# Side-chain preferences at an antibody interface with a clostridial cysteine-rich VLP domain

The surface that the binder covered on the target, a cysteine-rich VLP domain-containing protein from Clostridia, was part loop and part helix. It included a loop with a run of leucines, a helical stretch presenting a tyrosine and a lysine, and a largely nonpolar patch drawn from both ends of the chain. The binder was an antibody Fv, whose heavy chain lay over the leucine loop and whose light chain covered the terminal patch, with both reaching the lysine. All structures and effects described here were computed, and none rested on a binding measurement.

Target sequence: MLKITPKQRTKINALVRRACCNCYKGNCLLLDDGEETKCVQLISRYGIYCNYFLKAVLPAEKELYAEILKQNGVIG

Starting design: VH: QVQLQQWGAGLLKPSETLSLTCAVYGGSFRSYFWSWIRQPPGKGLEWIGEIDSRGTAIYNPSLKSRVTMSVDTSKNQFSLKVSSVTAADTAVYFCARRHLLLGGFDVWGKGTTVTVSS VL: QSVLTQPPSASGTPGQRVSISCSGSSSNIRHSDVWWYQQLPGTAPKLLIFGNNKRPSGVPDRFSGSKSGTSASLAISGLRSEDEADYYCAADDLILVAEVFGTGTKVTVL

Predicted starting complex, target first:
């Protein structure tokens, strides 16, 4: 699990709301199987928990993604 | 009980396009990545890519230029196309589902053998 | 090409413990959960371990997983003839933005 700072969490929450096509009013349309389901990334405090966000959304924000990777020792 | 049933042409000539389809029964089409994994004879597993119910696809970079995936939500089906096939594309092709949060391929199709002739 | 390395084979007699290593890197195993798959001859793979060390319902507790640094391990205790299969580790690779599998280990029960 990639760890994030409080400042990064603020940026990530904004990114989820503006860029995740599955986020609707704080809920996840992919997890919804008939009952509203909160976006797990929006309720997360310390890391990147949603695999969809990690794979489909976050890498397009290249500067933020590189910052998080560098902070976690994935890259130099 | 979720089941994946897959089909497609099993014999191809070099340069043709491989086309496979996987249908999802007994469960939600949403909440998952729908994936293709292949296994050449006597060799290991290779992830090809995955697609969500909204049509967003992620491909293995080594195959990205030749691979296209699509989804038909009205039929609960997803499909794989691999263009310009060669003998190196000879493999058993599996469809599988992967939970978008937990990861892991928890349900697999039975496989489709694809042979690219010489 | 695989980015996770496993020994090509492992063997034991019934009742013994067999361990399978999975070596990766900082771009995958260090920061990703590790999954393990069992593939019986002629069948599709089956999820054996998720979340590094958790078993799905129906997987016996003699299968256990662990992870340390850039490496992971699957252990089979109380080895049985039905455990003869190929075993694959898997992880997300954060640089490739891809799922990567290990090279595979054939377990033989002597």

Residues were numbered sequentially along each chain, without an antibody numbering scheme. Each mutant was made from, and compared with, the working design, meaning the best design up to that point.

## The terminal patch and the central helix

The light-chain swap Ile95Pro altered a CDR-L3 residue that rested against target Val74 and Ile75. It was predicted to be harmless but brought no advantage, so isoleucine stayed. Proline met the same partners, although some contacts elsewhere lapsed, including that of light-chain Leu94 with target Leu69. Its nonpolar ring was apparently an adequate substitute here.

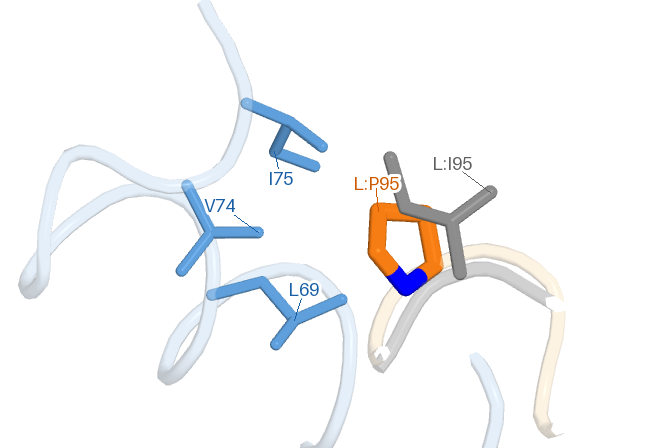
Light-chain Ile95Pro near target Leu69, Val74 and Ile75, with the old side chain gray, the new one orange and the target residues blue. In every panel, a dashed line is a polar contact in that particular model; some don't hold up in repeat predictions, and the text doesn't count them.

Heavy-chain Phe33, in CDR-H1, lay against target Tyr52, and Phe33Asn exchanged its ring for a small amide. The modelled interface deteriorated severely, and the swap was discarded. The mutant could not be placed reliably on the target, so its contacts were unknown. The aromatic ring had probably supplied a broad nonpolar surface that asparagine could not replace.

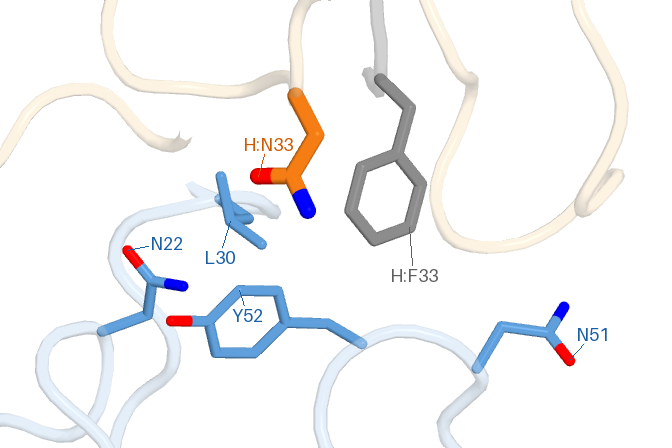
Heavy-chain Phe33Asn with target Asn22, Leu30, Asn51 and Tyr52.

In CDR-H3, heavy-chain Arg98Gly removed a positive charge that sat close to the similarly charged target Lys55. The mutant came out level in the prediction, and arginine was retained. Glycine made no consistent contact with the target. Any relief of repulsion may have been small, or offset by a more flexible loop.

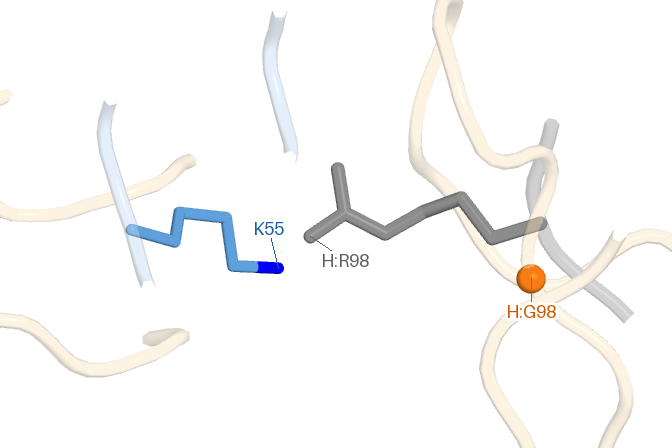
Heavy-chain Arg98Gly beside target Lys55.

## The leucine loop

Heavy-chain Ser53Arg lengthened a CDR-H2 side chain that only grazed target Leu30. The swap was computed to be neutral and was not carried forward. Arginine settled against Leu30, and neighboring heavy-chain Arg54 gained a hydrogen bond to the backbone of target Cys21. The cost of ordering a long, charged side chain may have cancelled these gains.

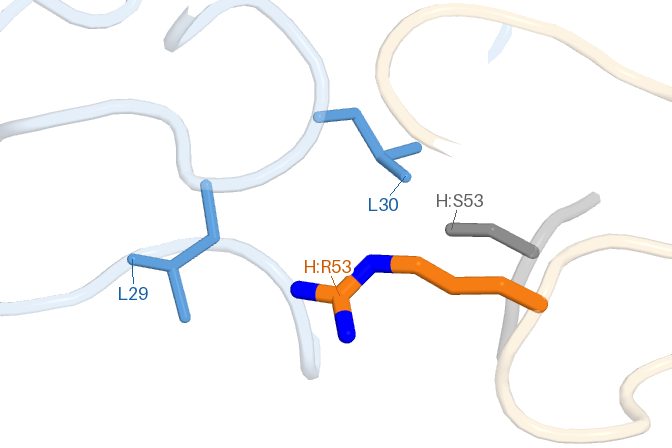
Heavy-chain Ser53Arg next to target Leu29 and Leu30.

Heavy-chain Leu100, in CDR-H3, nestled among target Leu30, Leu31 and Tyr52, and Leu100Asn substituted a polar group of similar size. This mutant came out behind in the prediction, so leucine remained. Asparagine only brushed the two target leucines, and heavy-chain Ser31 lost its hydrogen bonds to the backbone of target Leu30. An amide was probably a poor match for such hydrophobic surroundings.

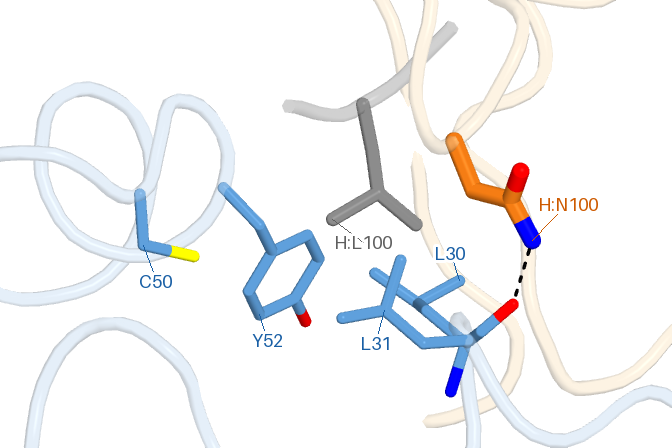
Heavy-chain Leu100Asn among target Leu30, Leu31, Cys50 and Tyr52.

## The light-chain rim and CDR-H3

Light-chain Ala98Tyr placed a large ring at a CDR-L3 position that had made marginal contact with target Lys55. The modelled interface was about as good as before, and alanine was kept. Tyrosine found no lasting partner on the target, which suggested that its bulk went unused. Elsewhere, heavy-chain Ser31 traded its hydrogen bonds with target Leu30 for simple packing, so losing those bonds did not always carry a penalty.

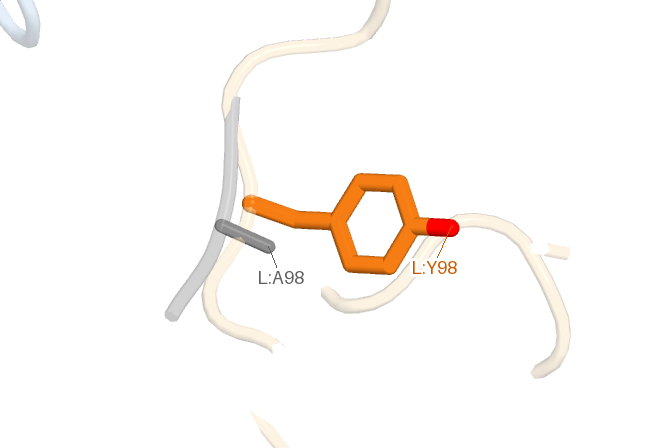
Light-chain Ala98Tyr, with no target residue near enough to be drawn.

In CDR-L1, light-chain Ser27Gly removed a side chain at the very edge of target Val74. The prediction hardly moved, and the working design stood. Glycine kept the same glancing contact, while light-chain Leu94 drew away from Val74. The serine hydroxyl seemed to have contributed little.

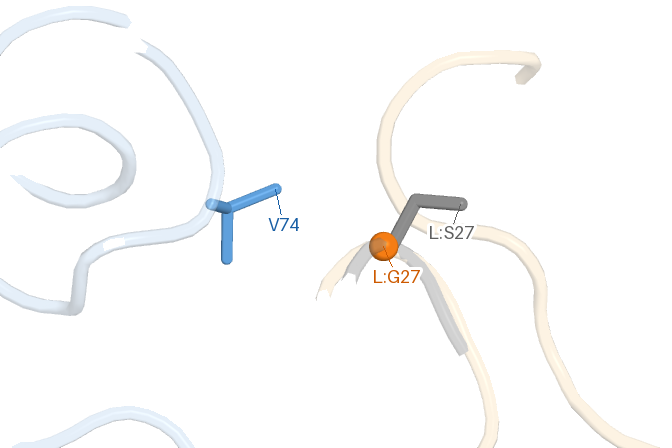
Light-chain Ser27Gly near target Val74.

Heavy-chain Leu100Met put a flexible, nonpolar side chain in place of the leucine that touched target Leu30, Leu31 and Tyr52. The swap was predicted to be harmless, without a gain, and was not adopted. Methionine lay against Leu30 and Tyr52 but no longer Leu31. Set beside the asparagine result, this suggested that hydrophobic character mattered more here than exact shape.

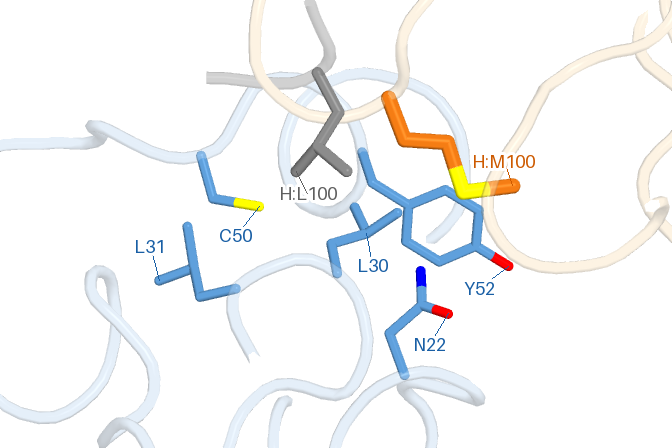
Heavy-chain Leu100Met with target Asn22, Leu30, Leu31, Cys50 and Tyr52.

Light-chain Arg30Thr shortened and neutralized a CDR-L1 residue that had no persistent contact with the target. The mutant tied with the working design in the prediction, and arginine stayed. Threonine was equally disengaged, as would be expected of a position facing mainly solvent.

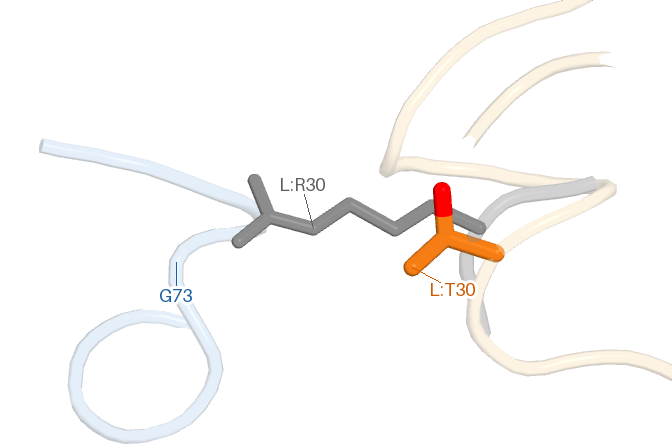
Light-chain Arg30Thr in the vicinity of target Gly73.

## The nonpolar patches on either side of the helix

Light-chain Leu94, in CDR-L3, touched target Leu2, Leu54, Leu69 and Val74, and its backbone formed a hydrogen bond with target Tyr65. The swap Leu94Tyr was computed to be favorable, and this mutant became the working design. Tyrosine kept the hydrogen bond and the contacts with Leu2 and Leu54, but gave up Leu69 and Val74.

Other residues adjusted as well. Light-chain Ser26 gained a hydrogen bond to the backbone of target Gly73, and heavy-chain Arg54 engaged target Cys21 and Leu30, while heavy-chain Leu100 parted from target Tyr52. The larger ring may have seated the whole Fv more favorably, since its own contacts did not explain the gain.

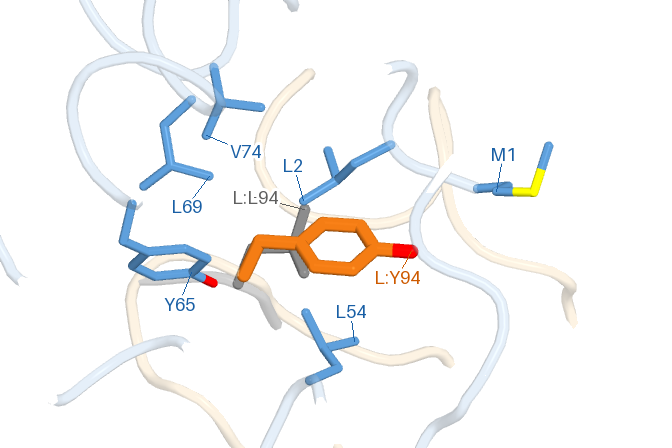
Light-chain Leu94Tyr amid target Met1, Leu2, Leu54, Tyr65, Leu69 and Val74.

Heavy-chain Leu100Lys introduced a charge where leucine now touched target Leu30 and Leu31 and bonded through its backbone to target Asn51. It was predicted to be harmful and was dropped. Lysine leaned on Leu30 and hydrogen-bonded to its backbone, but the Leu31 and Asn51 contacts disappeared, as did the bonds from heavy-chain Ser31 to Leu30. As with asparagine, the likely cost was a polar group among nonpolar side chains.

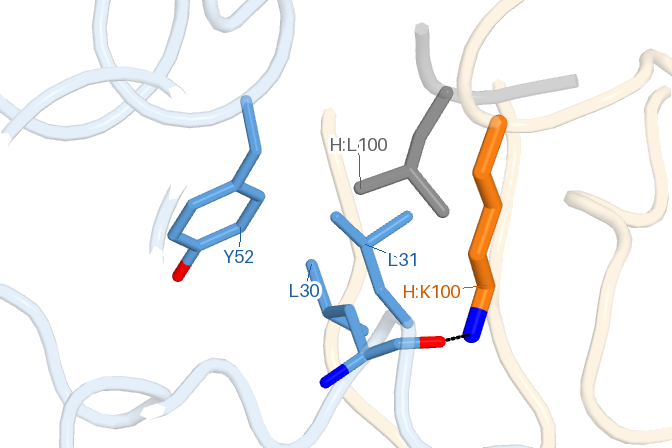
Heavy-chain Leu100Lys beside target Leu30, Leu31 and Tyr52.

Light-chain Ser32, in CDR-L1, had only a faint contact with target Met1, and Ser32Arg made it long and positively charged. The mutant came out far behind in the prediction, and serine was retained. No dependable model of the complex emerged, so the cause remained uncertain. Arginine may have lacked room, or brought unwelcome positive charge toward the region of target Lys55.

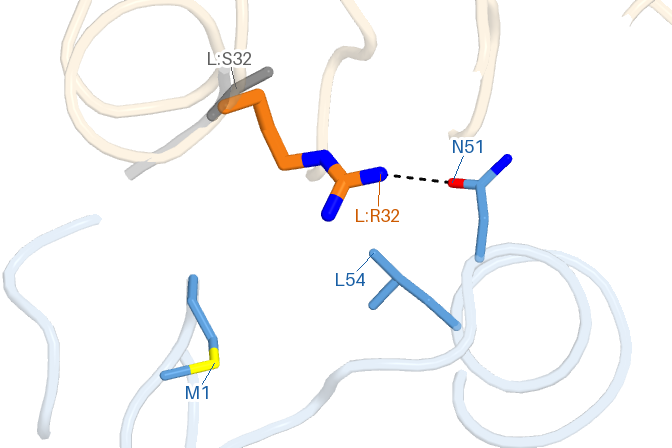
Light-chain Ser32Arg with target Met1, Asn51 and Leu54.

## The helical lysine and tyrosine

Light-chain Asp92His replaced a CDR-L3 carboxylate that formed a salt bridge with target Lys55. The modelled interface improved, and the swap joined light-chain Tyr94 in the working design. Histidine lay against the lysine without a salt bridge. Because heavy-chain Glu50 also offered Lys55 a countercharge, the aspartate may have been dispensable, and a mostly neutral ring may have been less costly to bury.

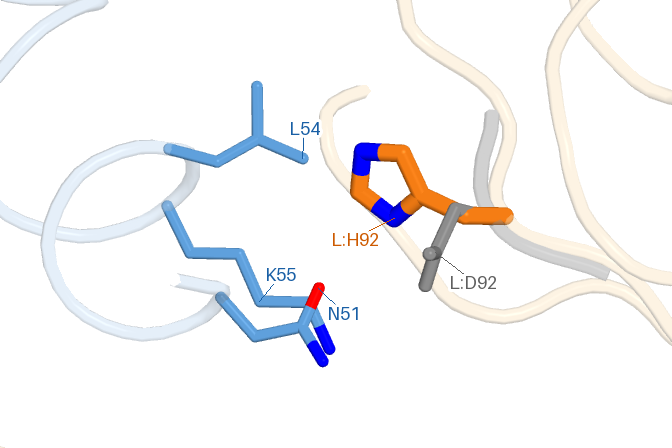
Light-chain Asp92His next to target Asn51, Leu54 and Lys55.

Heavy-chain Asp52, in CDR-H2, touched target Leu30 but by this stage lacked its initial hydrogen bond to target Tyr52. Asp52Val was computed to be strongly favorable and was carried forward. Valine contacted both Leu30 and Tyr52, although heavy-chain Leu100 slipped away from target Leu31. Stripping water from a carboxylate is expensive when no polar partner compensates, so a compact hydrocarbon probably suited this niche much better.

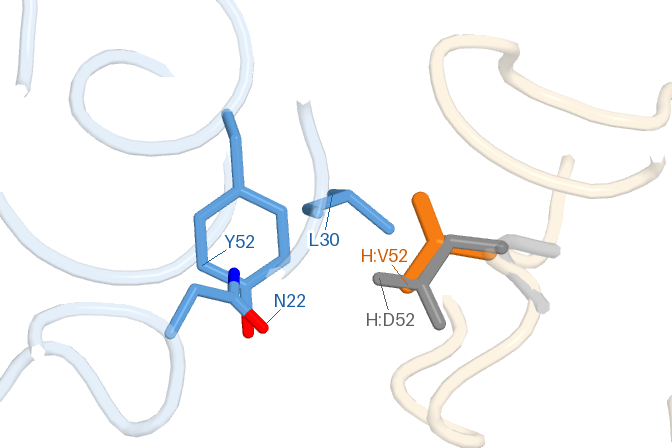
Heavy-chain Asp52Val with target Asn22, Leu30 and Tyr52.

Heavy-chain Val52Tyr then enlarged the residue lodged against target Leu30 and Tyr52. The swap was computed to be unfavorable, and valine stayed. The new ring reached the same partners, but heavy-chain Arg54 lost its hold on target Cys21 and Leu30, and heavy-chain Ser28 lost a hydrogen bond to target Asp33. The site apparently could not take a large ring without disturbing its neighbors.

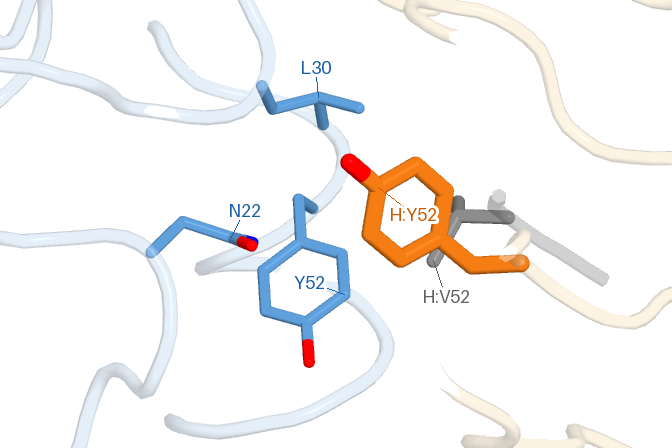
Heavy-chain Val52Tyr near target Asn22, Leu30 and Tyr52.

## The leucine loop and its acidic edge

Heavy-chain Leu100Met was tried again in the altered working design, where leucine touched target Leu30 and made a backbone hydrogen bond to target Asn51. Once more the mutant came out even in the prediction, and leucine was kept. Methionine preserved both interactions and also reached target Leu31 and Tyr52. Either hydrophobic residue seemed sufficient, with the extra reach of methionine perhaps offset by its flexibility.

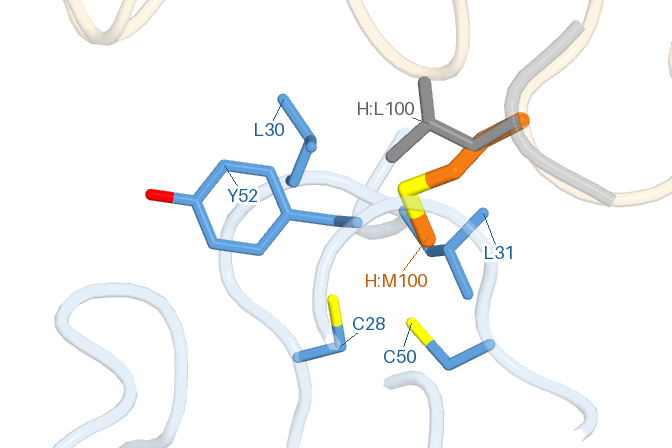
Heavy-chain Leu100Met among target Cys28, Leu30, Leu31, Cys50 and Tyr52.

Heavy-chain Arg30Ala truncated a CDR-H1 residue that was by then hydrogen-bonded to the backbone of target Asp32. The swap was predicted to be neither helpful nor harmful and was not retained. Alanine rested against target Asp33 instead. The lost bond was probably exposed to competing water and worth little.

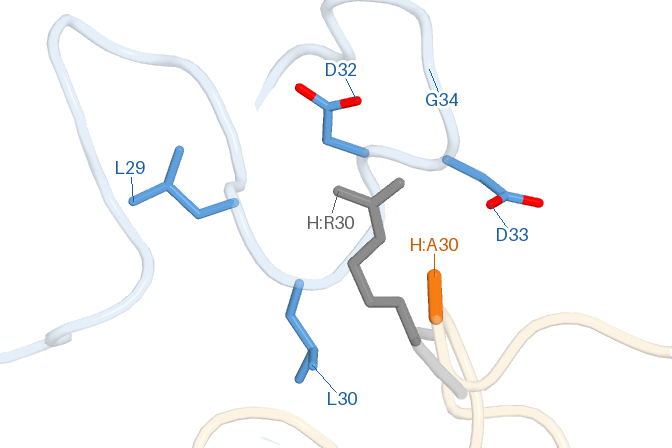
Heavy-chain Arg30Ala beside target Leu29, Leu30, Asp32, Asp33 and Gly34.

## The interface as a whole

The best design combined light-chain Leu94Tyr and Asp92His with heavy-chain Asp52Val. It came out far ahead of the starting design in the prediction, and its interface was modelled with confidence.

Final design: VH: QVQLQQWGAGLLKPSETLSLTCAVYGGSFRSYFWSWIRQPPGKGLEWIGEIVSRGTAIYNPSLKSRVTMSVDTSKNQFSLKVSSVTAADTAVYFCARRHLLLGGFDVWGKGTTVTVSS VL: QSVLTQPPSASGTPGQRVSISCSGSSSNIRHSDVWWYQQLPGTAPKLLIFGNNKRPSGVPDRFSGSKSGTSASLAISGLRSEDEADYYCAAHDYILVAEVFGTGTKVTVL

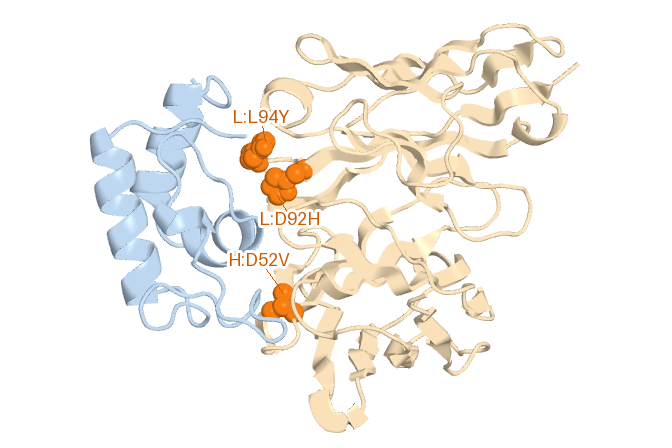
The whole final complex, with the target pale blue, the binder pale orange and the side chains that differed from the start as orange spheres.

Around target Leu30, Leu31 and Tyr52, the predictions favored a nonpolar heavy-chain surface: phenylalanine at position 33, a compact valine at 52, and leucine or methionine at 100. On the light chain, they favored tyrosine at 94 against target Leu2 and Leu54, histidine at 92 against target Lys55, and a small serine at 32. In the final model, heavy-chain Glu50 and light-chain Glu99 formed salt bridges with that lysine, heavy-chain Arg54 and light-chain His31 supplied hydrogen bonds, and heavy-chain Leu101 covered target Leu31 and Val40, although none of these binder residues was varied.

Swaps at the rim mostly left the predictions unchanged, even when they added contacts. The changes the predictions argued against were replacing the ring at heavy-chain 33 with a small polar group, placing an amide or a positive charge at heavy-chain 100, putting a carboxylate or a bulky ring at heavy-chain 52, and introducing a long, positively charged side chain at light-chain 32.